# Mutations in a minibinder against an aminoglycoside acetyltransferase

A tryptophan, the second of two in a row, stood out among the aromatic and acidic residues of the site on aminoglycoside N(6')-acetyltransferase type 1 from Klebsiella pneumoniae. The binder was a 65-residue minibinder. Its structures, and every gain, loss or tie in binding, were computed rather than measured.

Target sequence: MSIQHFQTKLGITKYSIVTNSNDSVTLRLMTEHDLAMLYEWLNRSHIVEWWGGEEARPTLADVQEQYLPSVLAQESVTPYIAMLNGEPIGYAQSYVALGSGDGWWEEETDPGVRGIDQLLANASQLGKGLGTKLVRALVELLFNDPEVTKIQTDPSPSNLRAIRCYEKAGFERQGTVTTPDGPAVYMVQTRQAFERTRSVA

Starting binder: PPGEFPYMRAAKALAESPEERPELIERAREAMEEKGLTQKELARRMREAKARGLTASEFLEELFA

This is the structural model for those sequences.
């Protein structure tokens, strides 16, 4: 019987059960070595629908020019790869809203506002709560920086899946705004709101 | 903002009809290669053309002049 060392096995089983509870989405910084993978993802039909490229699919040169991490950093954009069980499952980015330029967020005055964008690489994983886990991981990551006061997102009004995903992750609709890309649903999660959900007894 | 490519975003604004956008994007891509333009510079030119009231066709004529 494998129970003869049950205290040790219970401790080992208990630790194994705890490690099994770590099946969650994590984020790592993207490097230039991820660009070929990102290029392939950005050419997938479910991604071009919302990330651009329906009219003409992006080339590798397009992706390299825009998504090289050093280039993104010049725009105060930080790129991440979302990971699940050691496998890359998506792309995420955060940006500083203040000073975005090119008509973006011109009314913003708070240097602590960050925006986010994300995608899941595999269409088969859509609609199963994985996007919500990704967004929650990104929110937690950003609010670990005490300078961050509020996180925003600006999904298309027609992207009902993304809007619902953000709501499940604790974002609230603030209204429709006009952006250089057209109308968007402006949604936010403040640090205060984030901290209230963590303090539930 | 979404991860849209800058010149594709600007092309949507300049060519309001979805049917015009694929050709505008492909011709713009040719200009980036021939003239050494970055995506951002091309997007800036498209935004300026829209502000001037140019059509996508008129923009392309100026771009390749």
């Amino acid at each position: 019987m494998s129970i003869q060392h049950f205290q040790t096995k219970l401790g080992i089983t208990k630790y194994s059960i705890v490690t099994n509870s770590n099946d969650s989405v994590t984020l790592r910084l993207m490097t230039e070595h991820d660009l070929a993978m990102l290029y392939e993802w950005l050419n997938r039909s479910h991604i071009v629908e919302w990330w651009g490229g329906e009219e003409a699919r992006p080339t590798l040169a397009d992706v390299q020019e825009q998504y090289l991490p050093s280039v993104l950093a010049q725009e105060s954009v930080t790129p991440y790869i979302a990971m699940l069980n050691g496998e890359p499952i998506g792309y995420a980015q955060s940006y500083v809203a203040l000073g975005s330029g090119d008509g973006w967020w011109e009314e913003e005055t708070d240097p602590g506002v960050r925006g986010i964008d994300q995608l899941l690489a595999n269409a088969s994983q859509l609609g199963k709560g994985l996007g919500t886990k990704l967004v929650r991981a990104l929110v937690e990551l950003l609010f670990n920086d005490p300078e961050v006061t509020k996180i925003q997102t600006d999904p298309s009004p027609s992207n009902l899946r993304a809007i619902r995903c953000y709501e499940k992750a604790g974002f609230e609709r603030q209204g429709t705004v006009t952006t250089p890309d057209g109308p968007a649903v402006y949604m936010v999660q403040t640090r205060q709101a984030f901290e209230r959900t963590r303090s539930v007894a | 903002p979404p991860g849209e490519f800058p010149y594709m975003r600007a092309a949507k604004a300049l060519a309001e009809s979805p049917e015009e956008r694929p050709e505008l994007i492909e011709r713009a891509r040719e200009a980036m290669e021939e003239k050494g333009l970055t995506q951002k510079e091309l997007a800036r030119r498209m935004r300026e053309a829209k502000a001037r009231g140019l059509t996508a066709s008129e923009f392309l004529e100026e771009l390749f002049a």

Each step mutated the working design, meaning the best binder up to that point.

Step 1. The binder with P1I+M8A was predicted to underperform the starting design. In the binder, P1 had rested on the target's Y95 and W104, while M8, in helix 1, had only grazed the surface around target P58. The mutant could not be placed reliably, so neither mutation could be singled out.

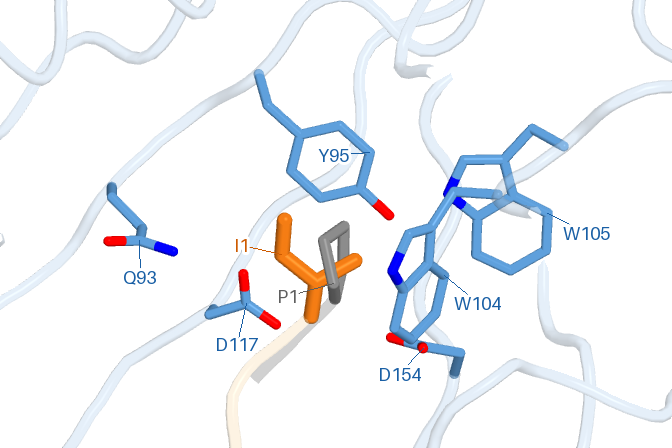
P1I, with the old side chain gray, the new one orange and target residues, including Y95 and W104, blue. These views use one predicted model apiece and draw its polar contacts as dashes; the discussion ignores those that don't recur across predictions.

Step 2. Relative to the working design, P2I+P6Q seemed to slightly disfavor the modelled complex. Both prolines had made only glancing contacts. I2 settled against target Q66 and Q93, Q6 stayed marginal, and binder K40 gained a salt bridge to target D102. Added contacts did not explain a decline, but losing two rigid prolines may have.

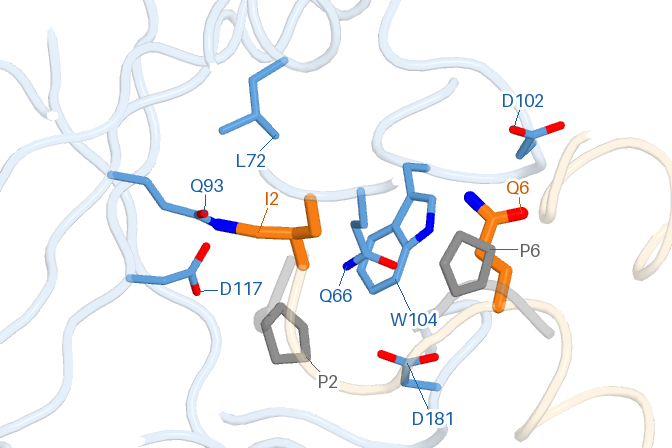
P2I+P6Q, with target Q66, Q93 and D102.

Step 3. Taken as a pair, M32N+Q39R appeared binding-neutral in the prediction. Q39, in helix 3, had hydrogen-bonded to the backbone of target D62 and leaned on E65, and arginine formed salt bridges with both acids. Binder position 32 remained peripheral. Such bridges may earn little when water competes for the charges, and the pair was not kept.

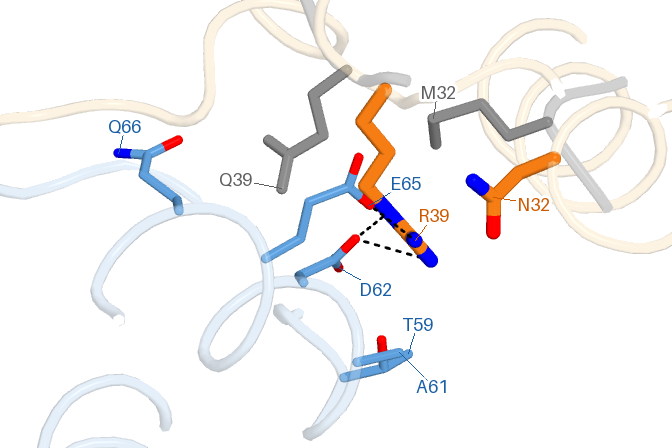
M32N+Q39R, with target A61, D62 and E65.

Step 4. With P1R in the binder, affinity was expected to rise slightly, and the mutation was kept. Arginine preserved proline's packing against target Y95 and W104, while its backbone gained hydrogen bonds to target D117 and D154. A more flexible, positively charged residue plausibly suited this aromatic and acidic patch.

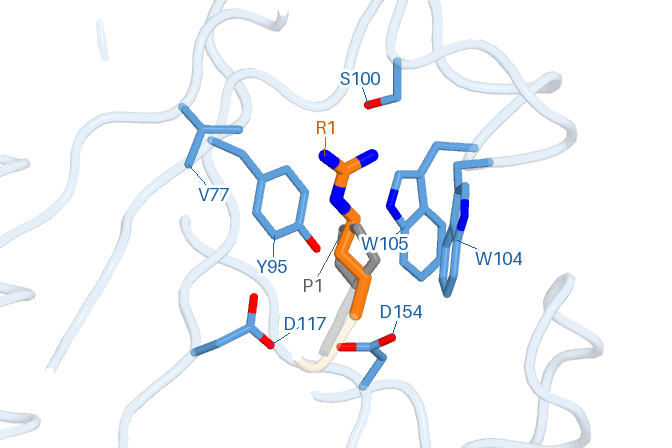
P1R, with target Y95, W104, D117 and D154.

Step 5. The binder with R1M+G3Y fell short of the working design in predicted binding. M1 held on to target W104 and D117 but lost Y95 and D154. The backbone of G3 had hydrogen-bonded to target Q66 and Y67, whereas Y3 lay against W51 and Q93 and bonded to D117. The ring may have displaced the binder's loop, though either mutation could have been responsible.

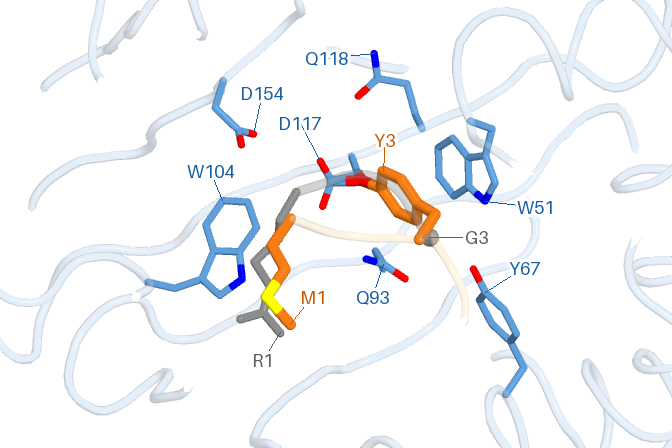
R1M+G3Y, with target W51, Q93, W104 and D117.

Step 6. Compared with the working design, R1V+T38K was computed to make complex formation slightly less favorable. Valine retained the backbone bonds to target D117 and D154 but no longer reached Y95 or W104. K38, in a binder loop, lay against target E65, which threonine had only brushed. The shorter side chain at position 1 was a plausible, unproven cause.

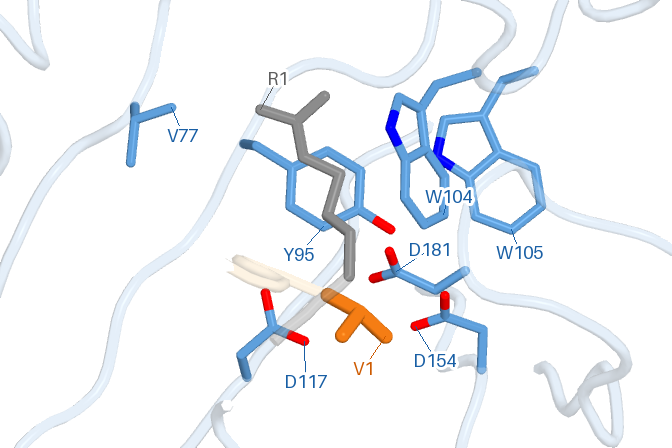
R1V, with target Y95, W104 and D154.

Step 7. Taken on its own, F5Y appeared to favor binding in the model, and it joined the working design. This loop residue's ring stayed among target P58, D62, Q66 and Y67, exchanging V63 for G52. Binder R1 also shifted from target Y95 and W104 to T179 and D181. The hydroxyl showed no hydrogen bond, so the benefit may have come from a reseated ring and loop.

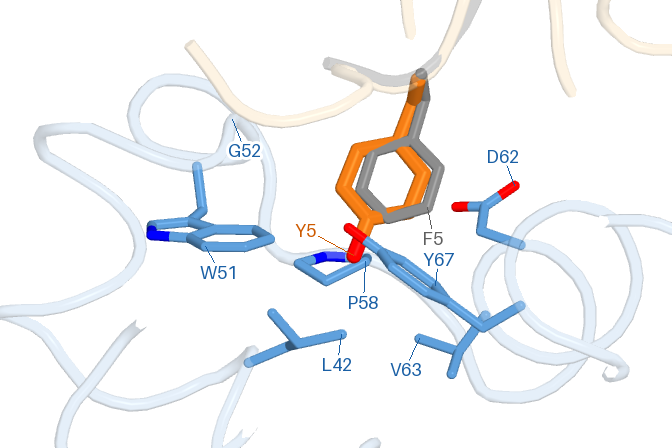
F5Y, with target G52, P58, D62 and Y67.

Step 8. Once the binder carried E4S, its predicted affinity fell sharply. E4 had only skimmed target G52, Q66 and D181, and the serine variant had no dependable bound arrangement. Those faint contacts did not account for so large a loss.

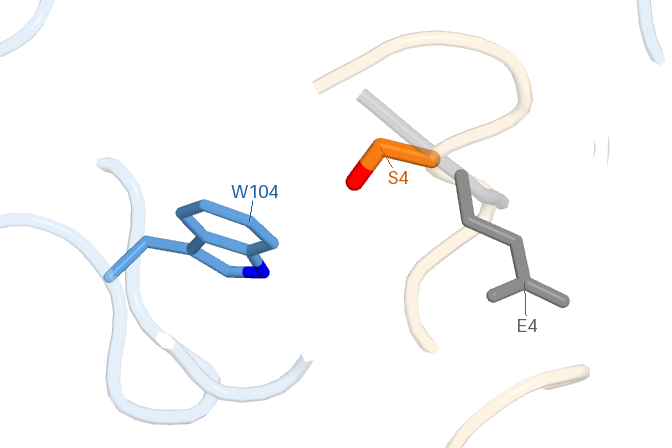
E4S, with the old binder overlaid on the new pose and target W104 drawn.

Step 9. The binder with P2R+Y5F was predicted to match the working design, which stayed unchanged. P2 had sat against target W51 and D117. R2 hydrogen-bonded to the backbones of target W50 and W51 and formed a salt bridge with D181, while F5 resumed its earlier contacts. Since tyrosine had beaten phenylalanine, R2 may have offset the reversion.

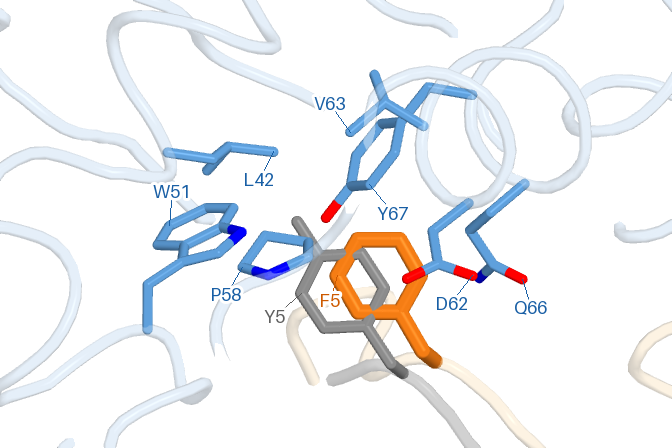
Y5F, with target P58, V63, Q66 and Y67.

Step 10. Relative to the working design, R29N seemed to strongly disfavor the computed complex. From helix 2, R29 had formed a salt bridge with target D62, bonded to the backbone of R57 and rested on T59. The mutant found no convincing position on the target, probably because asparagine lacked both the reach and the charge.

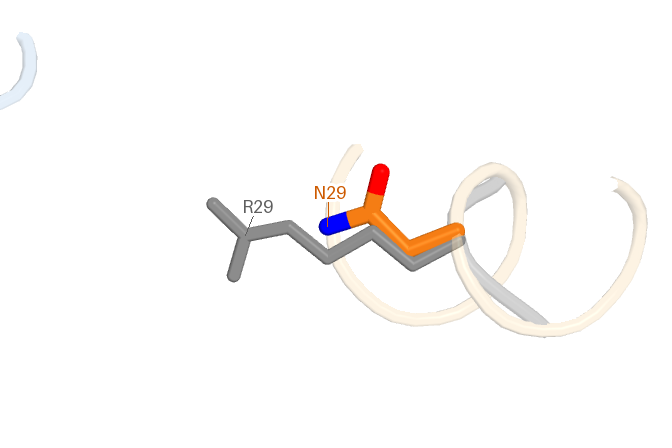
R29N, with the old binder overlaid on the new pose and no target residue near enough to draw.

Step 11. By itself, P6S appeared to weaken predicted binding greatly. Proline had made only slight contact with target Q66, and serine made none that persisted. Binder R1 swung from target T179 and D181 to Y95, S100 and W104. Proline at the start of helix 1 may have mattered by orienting the preceding loop.

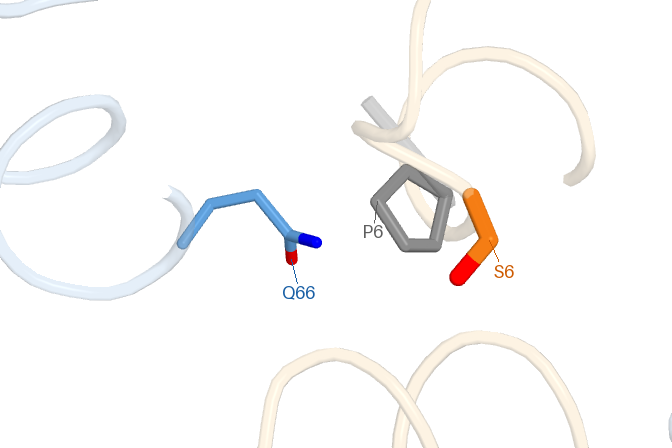
P6S, with target Q66.

Step 12. With M32H in place, affinity was expected to hold steady, and the mutation was not adopted. Methionine, in helix 2, had hardly reached target D62, whereas histidine hydrogen-bonded to E65. Binder R1 lost bonds to target T179 and G182, and binder P2 lost its packing with target D117, which may have cancelled any gain.

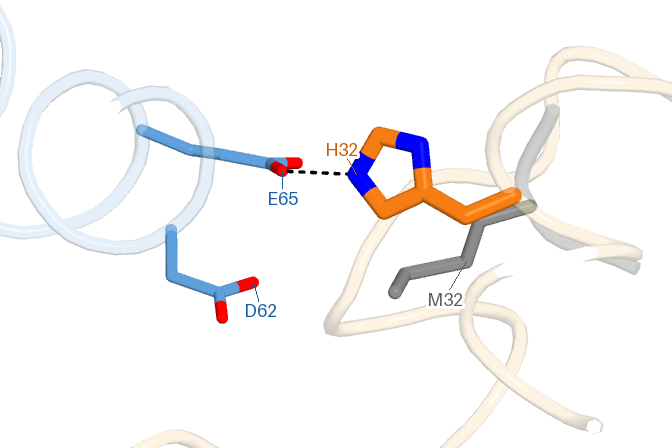
M32H, with target D62 and E65.

Step 13. The binder with Y5W+T38K was predicted to outbind the working design and replaced it. W5 kept all of tyrosine's partners and added target L42 and V63, while K38 again met target E65. Binder E4 gained a hydrogen bond to the backbone of target G53. The larger indole probably filled the pocket better, although its contribution was not separated from that of K38.

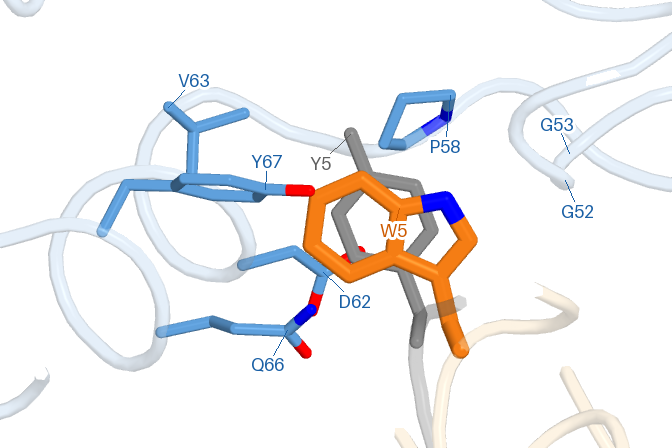
Y5W, with target G52, P58, V63 and Y67.

Step 14. Against the working design, R1Y+Y7R was modelled as far less favorable to complex formation. The backbone of R1 had bonded to target D117 and D154, and Y7, in helix 1, had both pressed against and hydrogen-bonded to target D62. No trustworthy complex emerged, leaving the cause unresolved. Offering an arginine to that aspartate was evidently not enough to sustain the pair.

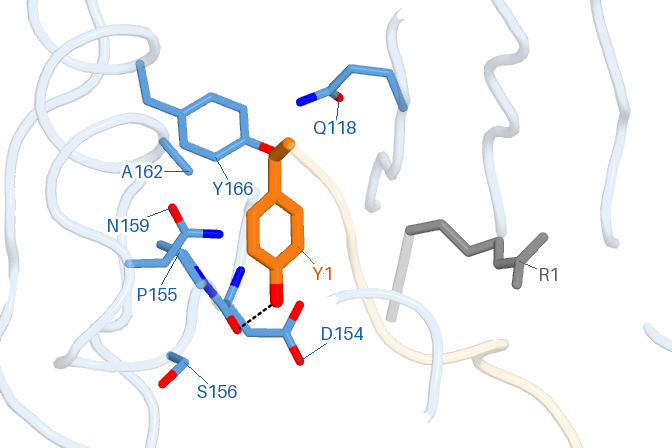
R1Y, with the old binder overlaid on the new pose near target D154, P155 and Y166.

Step 15. Taken together, P2R+R44E appeared to favor computed binding slightly, and both were carried forward. R2 kept proline's packing with target W51 and D117 and added a hydrogen bond from its backbone to D117. Binder position 44, in helix 3, had no lasting target contact before or after. R2 was thus the likelier contributor, though it was never tested alone.

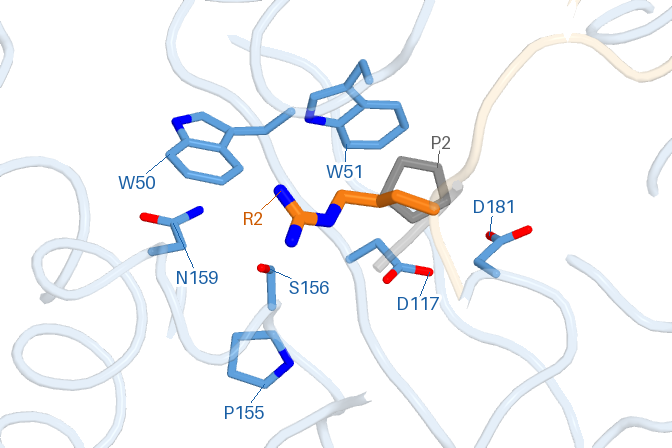
P2R, with target W50, W51, D117 and D181.

Step 16. When the binder carried E4V+K12Y, its expected affinity dropped steeply. V4 lay against target W51 and Y67, giving up glutamate's contacts with G52 and G53. Y12, in helix 1, engaged target E55, which lysine had scarcely met, and binder R21 lost its salt bridge to that residue. Removing E4 had been costly before, but competition for E55 may also have contributed.

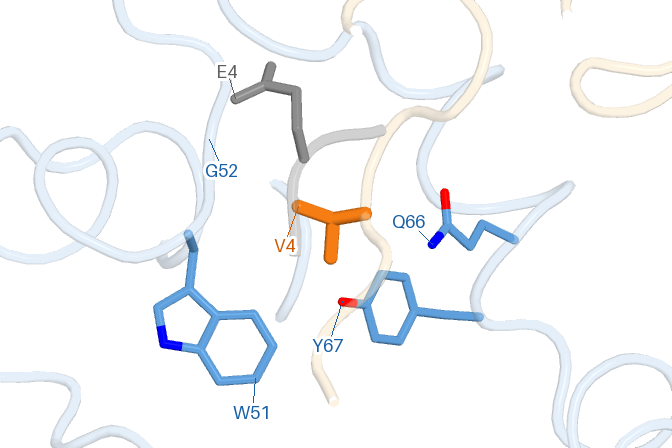
E4V, with the old binder overlaid on the new pose near target W51, G52 and Y67.

Step 17. The binder with R21N was predicted to trail the working design by a wide margin. R21, in helix 2, had formed the salt bridge to target E55, and the mutant could not be docked with any certainty. The short, neutral asparagine presumably could not replace that anchor.

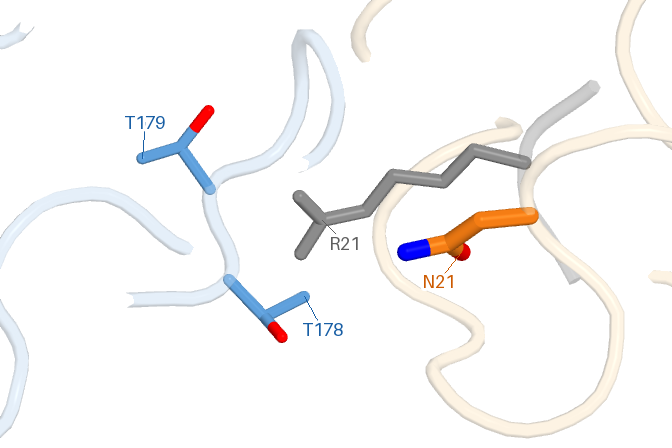
R21N, with the old binder overlaid on the new pose near target T178 and T179.

The best design came from step 15 and carried P1R+P2R+F5W+T38K+R44E. Its predicted binding was far better than that of the start, with moderate confidence in the modelled interface.

Final binder: RRGEWPYMRAAKALAESPEERPELIERAREAMEEKGLKQKELAERMREAKARGLTASEFLEELFA

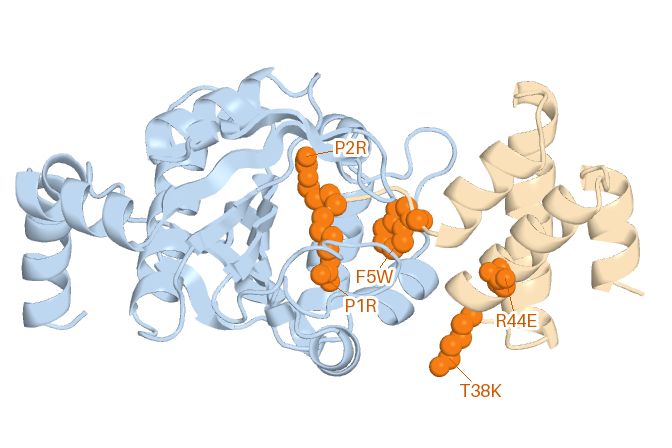
The final complex, with the target pale blue, the binder pale orange and side chains that differ from the start as orange spheres.

The predictions favored an interface built around the binder's N-terminal loop. Position 5 did best with a large aromatic side chain in the pocket formed by target L42, P58, V63 and Y67. Tyrosine beat phenylalanine, and tryptophan, introduced with K38, did better still. Arginine was modestly preferred at binder position 1, and probably at 2, where long side chains met target aromatics while the backbone bonded to aspartates. From helix 2, the models called for arginine at 21, facing target E55, and at 29, facing target R57 and T59. Binder Y7, K38, Q39 and K40 lined further acidic surface, although their separate contributions were not established.

The predictions argued against shortening either helix 2 arginine to asparagine, and against replacing binder E4 or P6, even when their contacts looked slight. Hydrophobic replacements at position 1 and a bulky ring at position 3 also fared poorly, though only ever in paired mutations. Extra salt bridges or hydrogen bonds from positions 32 and 39 brought no predicted gain, so added contacts alone were a poor guide.